**Scientist:** A methionine on the surface of thioredoxin lies against two helices of this 73-residue minibinder. What surrounds it?

The thioredoxin target: MRIEVFGTGCAKCKRLEKNVHEALAKSGIKAEVIKIEDIDAITDRGIMVTPALAIDGDVKLMGKVPSVDELVEFFRA

The starting binder: SAAELAADEALDVLLPPPIRRVVQRLARRHRRLMREQDAESEAELDDQHRFFRKFIRKVKRRLRRLLARRLHQ

Modelled complex:
Amino acid sequence: MRIEVFGTGCAKCKRLEKNVHEALAKSGIKAEVIKIEDIDAITDRGIMVTPALAIDGDVKLMGKVPSVDELVEFFRA
Amino acid sequence: SAAELAADEALDVLLPPPIRRVVQRLARRHRRLMREQDAESEAELDDQHRFFRKFIRKVKRRLRRLLARRLHQ
């Protein structure tokens, strides 16, 4: 599993990254977590609002910081 | 800001119809995403509007280049 966290380093972006790591630890799922901060890279993926999250190349959400439990649901789906 | 984005959008009626249709669709999607967002402050909302202005300017530039190529064929 490959998880991409998109953001420019704002407080929400850091919170999403923290919650992603906590959700992986709670679920026991092994994944590579990649942080993408370059504005051109973010916009090239069709992302219009940050932060955003992609799983295995598919953007799943934008502009929200789900709870740890909600992220576990995303990872198990 | 929201005011700056709205001013940009008011000029979108001058775009060629195929480009205008794409731009308006993306703007509607952006507005839906902004309504669903739990923003913490007005400054955060302004940052997101500036981000979208950069995004949509890139889209407009690319579409104008594509249209220019087709008009020369």

**Colleague:** That is target M48, which touches binder R29, H30, F51, F52 and F55. All structures and outcomes here are computed rather than measured. Each trial edits the template, meaning the best binder so far.

**Scientist:** What do L26F and F55M do?

**Colleague:** Binder L26 grazes target M48, while binder F55 rests on target T43, G46 and M48. Predicted affinity is lower, so the template stays. No reliable pose emerges. Losing the aromatic ring may matter, but either edit could be responsible.

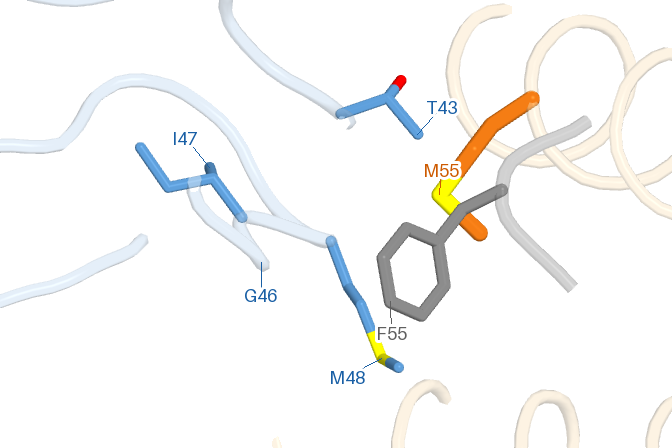
F55M beside target T43, G46 and M48, with the old side chain gray, the new one orange and target residues blue. These views use one predicted model apiece and draw its polar contacts as dashes; the text counts only contacts that most of the models share.

**Scientist:** And Q48Y with F55V?

**Colleague:** Besides replacing that ring, this removes binder Q48, which touches target V49 and hydrogen-bonds to the backbone of target T50. The modelled interface deteriorates sharply, leaving no dependable pose. Tyrosine may crowd the backbone site, and valine may be too short to replace phenylalanine.

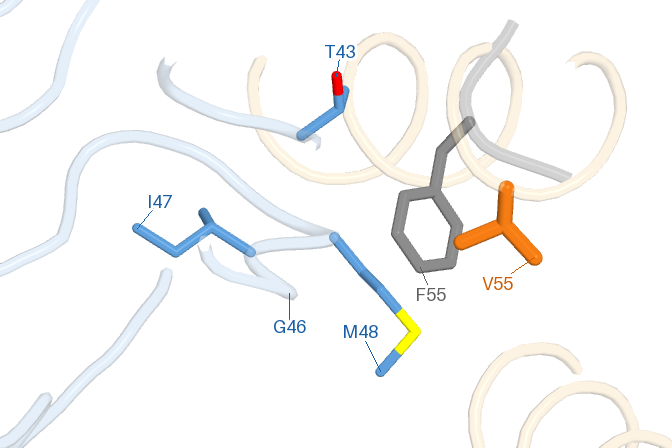
F55V laid onto the earlier pose, near target T43, G46 and M48.

**Scientist:** What about F51I?

**Colleague:** Binder F51, in helix 3, lies against target I42, T43, M48 and T50. Predicted affinity is higher, and this becomes the template. Isoleucine meets target I39, M48 and T50. Binder Q37 gains hydrogen bonds to the target backbone at T50 and G63, and binder K54 reaches target I39. A smaller hydrophobic residue probably lets its neighbors settle closer.

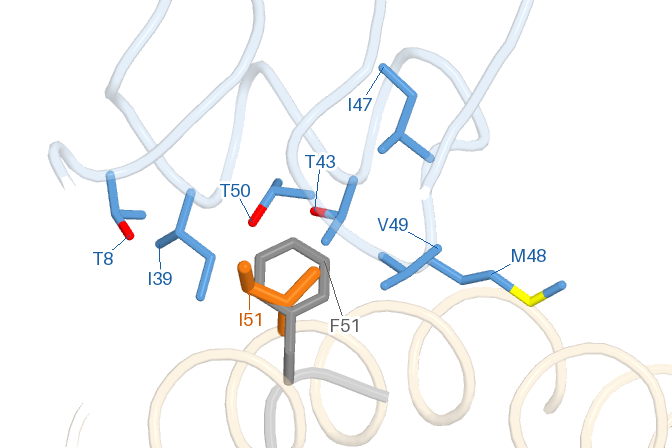
F51I among target I39, T43, M48 and T50.

**Scientist:** How does the charge reversal R29E fare?

**Colleague:** Binder R29, in helix 2, leans on target M48. Predicted affinity hardly moves, and such ties leave the template unchanged. Glutamate keeps the contact, suggesting that the side chain's carbons matter more than its charge.

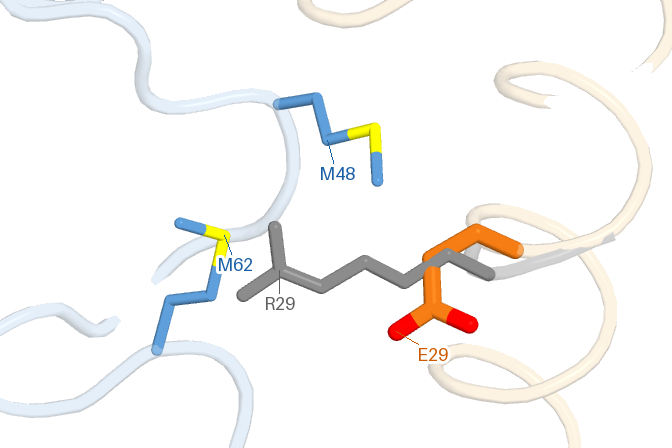
R29E near target M48 and M62.

**Scientist:** And H49G with H72Q?

**Colleague:** Neither helix 3 histidine steadily touches the target. The modelled interface is about as good as before. The replacements make no lasting contact either, which probably explains it, although binder E40 gains a salt bridge to target K12.

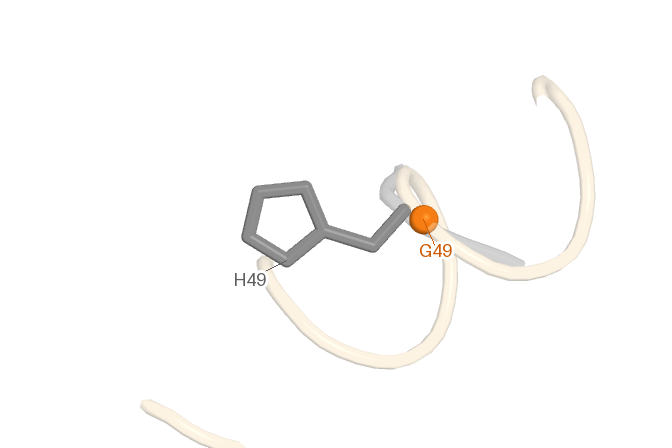
H49G, with no target residue close enough to draw.

**Scientist:** What happens with L33M and K54T?

**Colleague:** Binder L33, in helix 2, covers target V49 and M62. Binder K54 lies along target I39, D40 and T43, forming a salt bridge with the aspartate. The modelled interface improves, and both edits enter the template. Methionine keeps leucine's partners, while threonine retains only target I39 and T43. Flexible methionine or compact threonine may fit better, but the contacts don't explain the gain.

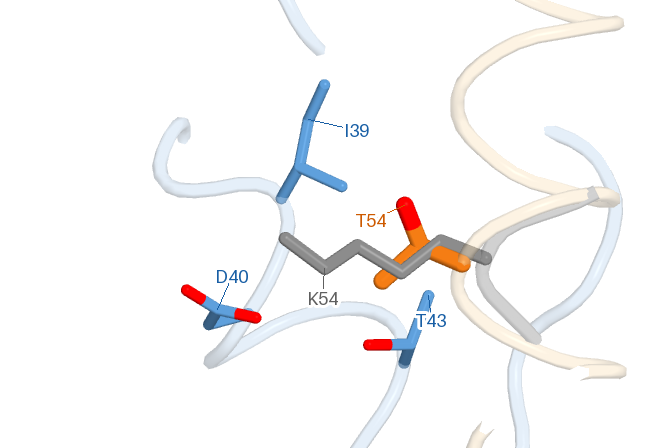
K54T beside target I39, D40 and T43.

**Scientist:** What does E40D change?

**Colleague:** Binder E40, in the loop, pairs with target R15. Predicted affinity stays level. The shorter acid pairs with target K12 instead, and binder E44 touches target C10. One salt bridge seems to substitute for another.

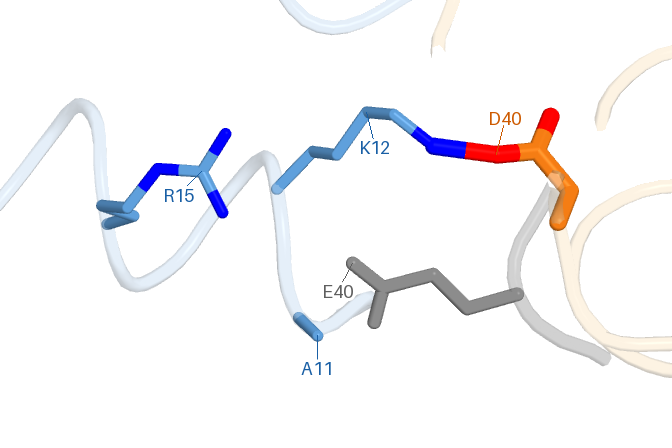
E40D near target A11, K12 and R15.

**Scientist:** And Q37Y together with T54I?

**Colleague:** Binder Q37 touches target K12 and hydrogen-bonds to the backbone of target T50; binder T54 meets target I39 and T43. There is little change in predicted affinity. Both replacements preserve those contacts, and tyrosine adds target V49. Binder D47 loses its hydrogen bond to target T8, possibly offsetting that addition.

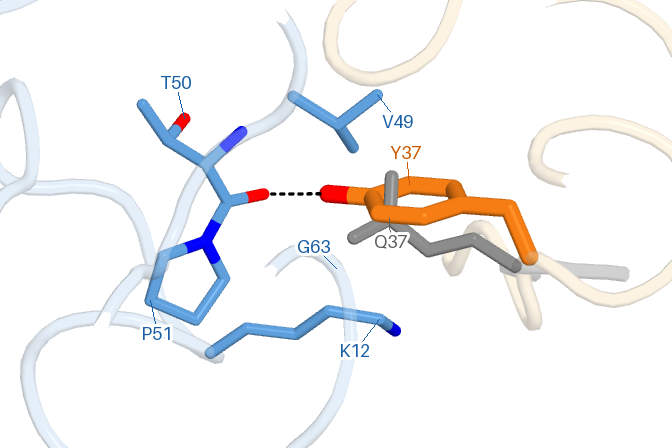
Q37Y among target K12, V49 and T50.

**Scientist:** How about I51V and F52Y?

**Colleague:** Binder I51 contacts target I39, M48 and T50, and binder F52 shares target M48. The modelled interface holds steady. Valine loses target I39, but both new residues still cover target M48, which may be enough.

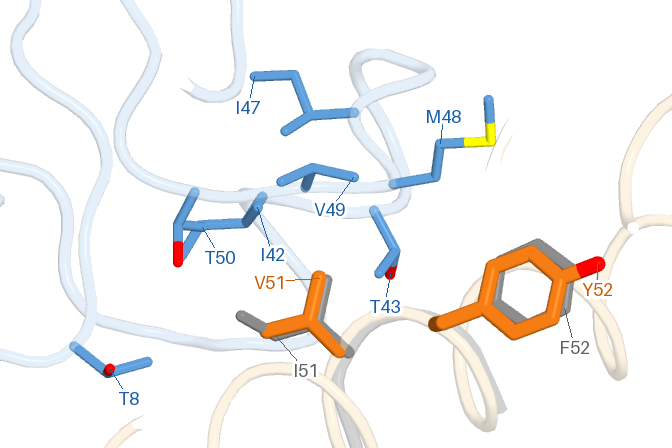
I51V and F52Y near target T43, M48 and T50.

**Scientist:** What does Q37Y do alone?

**Colleague:** The glutamine again starts against target K12 and T50. Predicted affinity is essentially unchanged. Tyrosine keeps both, adds target V49 and bonds through its backbone to target K12, while binder I51 loses target I39. The contacts seem redistributed with no net benefit.

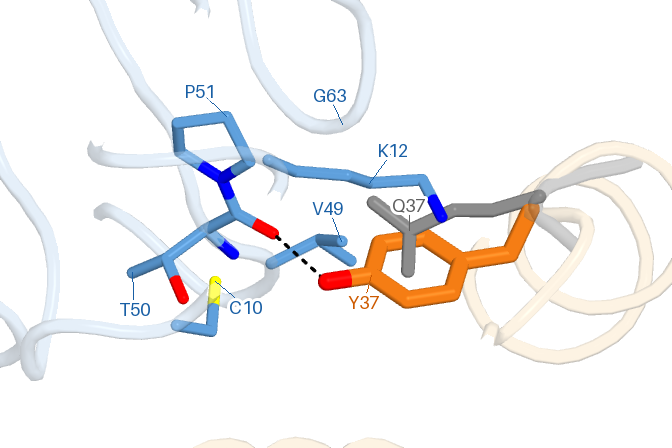
Q37Y near target C10, K12, V49 and T50.

**Scientist:** And the loop edits A39S and E40R?

**Colleague:** Binder A39 brushes target K12, and binder E40 pairs with target R15. This trial leaves predicted affinity about the same. Serine stays peripheral, while arginine meets target K12 and bonds to the backbone of target T50. Binder Q37, D38 and E44 lose interactions with target K12, so gains and losses may cancel.

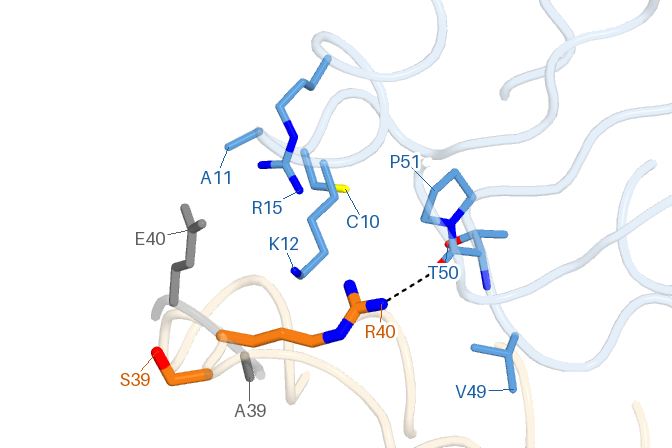
E40R and A39S near target K12, R15 and T50.

**Scientist:** What comes of R50L?

**Colleague:** Binder R50, in helix 3, rests against target I39. The modelled interface is no better or worse. Leucine makes the same contact, so arginine probably contributes through its hydrocarbon stem.

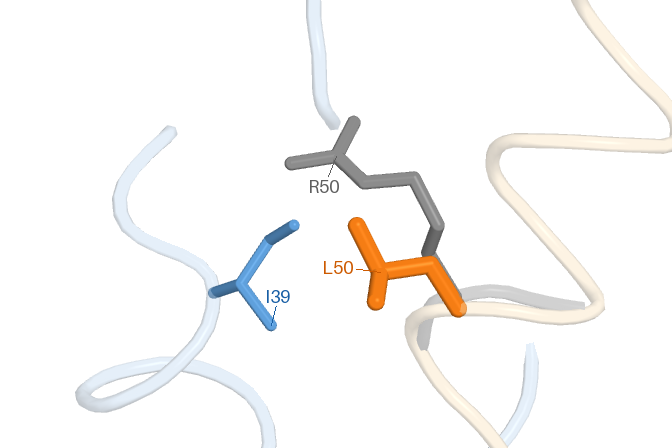
R50L beside target I39.

**Scientist:** And I51S with F55L?

**Colleague:** Together, binder I51 and F55 cover target I39, T43, G46, M48 and T50. Predicted affinity is far lower, and the binder cannot be placed with confidence. Small, polar serine and the missing ring probably strip away central hydrophobic packing, though their effects can't be separated.

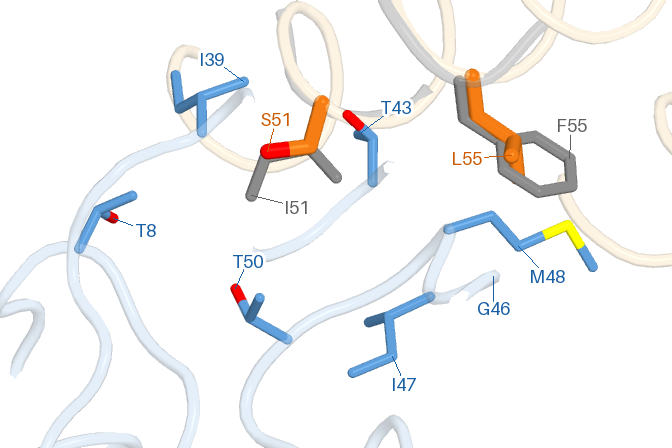
I51S and F55L laid onto the earlier pose, near target I39, T43, M48 and T50.

**Scientist:** How does K58L compare?

**Colleague:** Binder K58, in helix 3, forms salt bridges with target D40 and D44, and hydrogen bonds with target T43 and the backbone of target D40. The modelled interface deteriorates. Leucine retains only packing against target T43. This acidic patch apparently favors a positive hydrogen-bond donor.

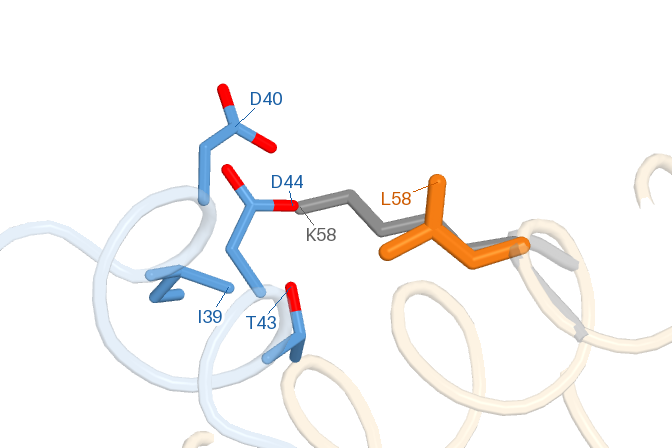
K58L facing target D40, T43 and D44.

**Scientist:** What about L26M and D47P?

**Colleague:** Binder L26 skims target M48, and binder D47 hydrogen-bonds to target T8. Predicted affinity comes out lower. The replacements scarcely reach those partners, and binder D38, E40 and E44 lose polar links to target K12 and R15. Proline, which lacks a backbone amide hydrogen, may distort helix 3 and shift the preceding loop.

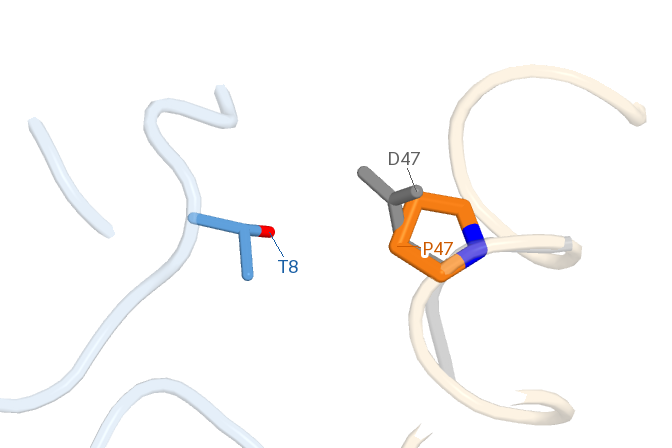
D47P beside target T8.

**Scientist:** And D38G with D47M?

**Colleague:** Binder D38, in the loop, bonds through its backbone to target K12, and binder D47 bonds to target T8. The modelled interface improves, so the template takes both edits. Glycine preserves the backbone bond, and methionine lies against target T8. Nonpolar packing or a more accommodating loop could account for the gain.

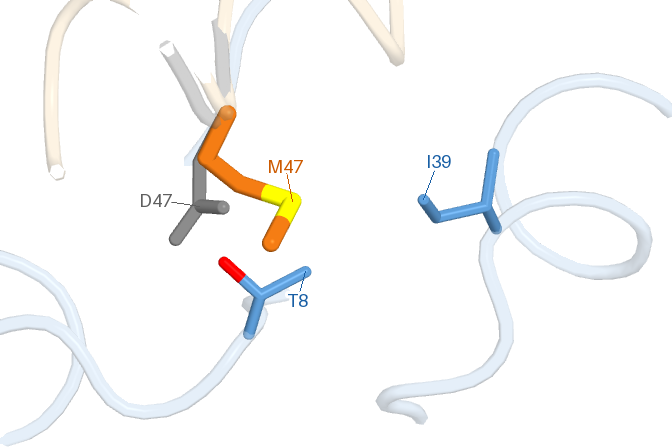
D47M near target T8 and I39.

**Scientist:** What does T54I do by itself?

**Colleague:** Binder T54 sits against target I39 and T43. Predicted affinity remains similar. Isoleucine touches both, but binder I51 loses target I39, perhaps because the two isoleucines compete for space.

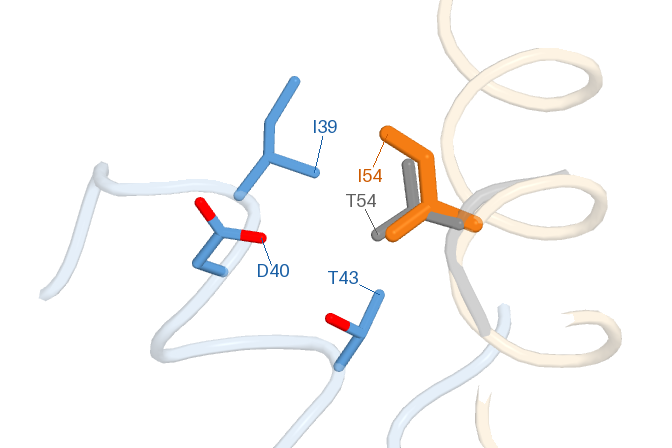
T54I beside target I39, D40 and T43.

**Scientist:** And L26P with Q37Y?

**Colleague:** Binder L26 only just reaches target M48, while binder Q37 engages target K12, T50 and G63. The modelled interface deteriorates greatly. Proline has no stable contact, and tyrosine makes only a backbone bond to target K12. Binder R29 and H30 leave target M48, and binder M33 leaves target M62. Since Q37Y is tolerated in earlier trials, proline disrupting helix 2 is the likelier cause.

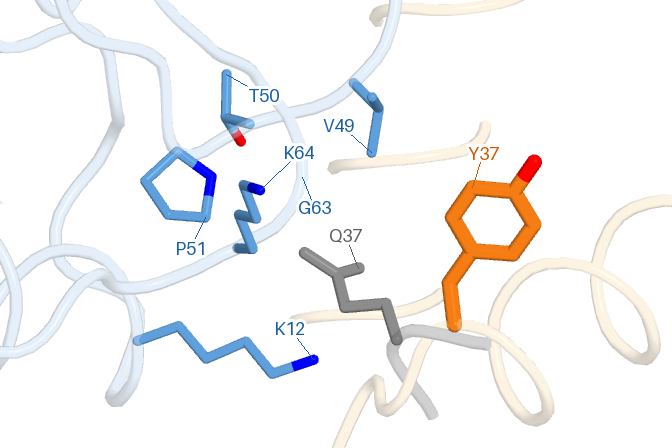
Q37Y near target K12, T50 and G63.

**Scientist:** What happens with M34V and A39R?

**Colleague:** Binder M34 grazes target V49, and binder A39 grazes target K12. Predicted affinity barely shifts. Valine remains marginal and arginine finds no steady partner. Binder G38 and E44 lose bonds to target K12, perhaps balanced by binder Q37 bonding to the backbone of target G63 and binder E44 touching target C10.

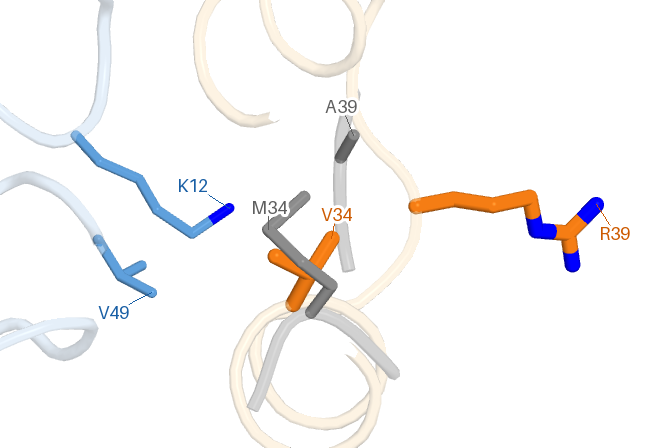
M34V and A39R near target K12 and V49.

**Scientist:** Which design ranks highest overall?

**Colleague:** The template carrying L33M, D38G, D47M, F51I and K54T, whose predicted affinity is far higher than the starting binder's.

Its sequence: SAAELAADEALDVLLPPPIRRVVQRLARRHRRMMREQGAESEAELDMQHRIFRTFIRKVKRRLRRLLARRLHQ

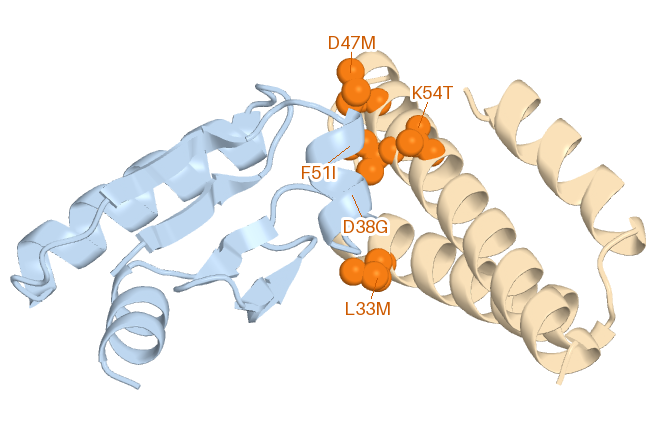
The final complex, with the target pale blue, the binder pale orange and side chains that differ from the start as orange spheres.

**Scientist:** So what does this target want from a binder?

**Colleague:** The predictions favor nonpolar packing around target M48, supplied by binder R29, H30, I51, F52 and F55. Binder position 51 suits a compact, branched hydrophobic residue. Position 55 is safest as phenylalanine, although every replacement comes paired with another edit. Binder K58 supplies the positive charge for target D40 and D44, while binder Q37 and Q48 hydrogen-bond to the backbone of target T50.

Around that center, the models favor binder M33 with T54, and G38 with M47, each supported only as a pair. Binder positions 29, 39, 40 and 50 tolerate changes of charge. The predictions argue against proline within the contacting helices, leucine in place of the lysine at the acidic patch, and shrinking binder positions 51 and 55 together to serine and leucine.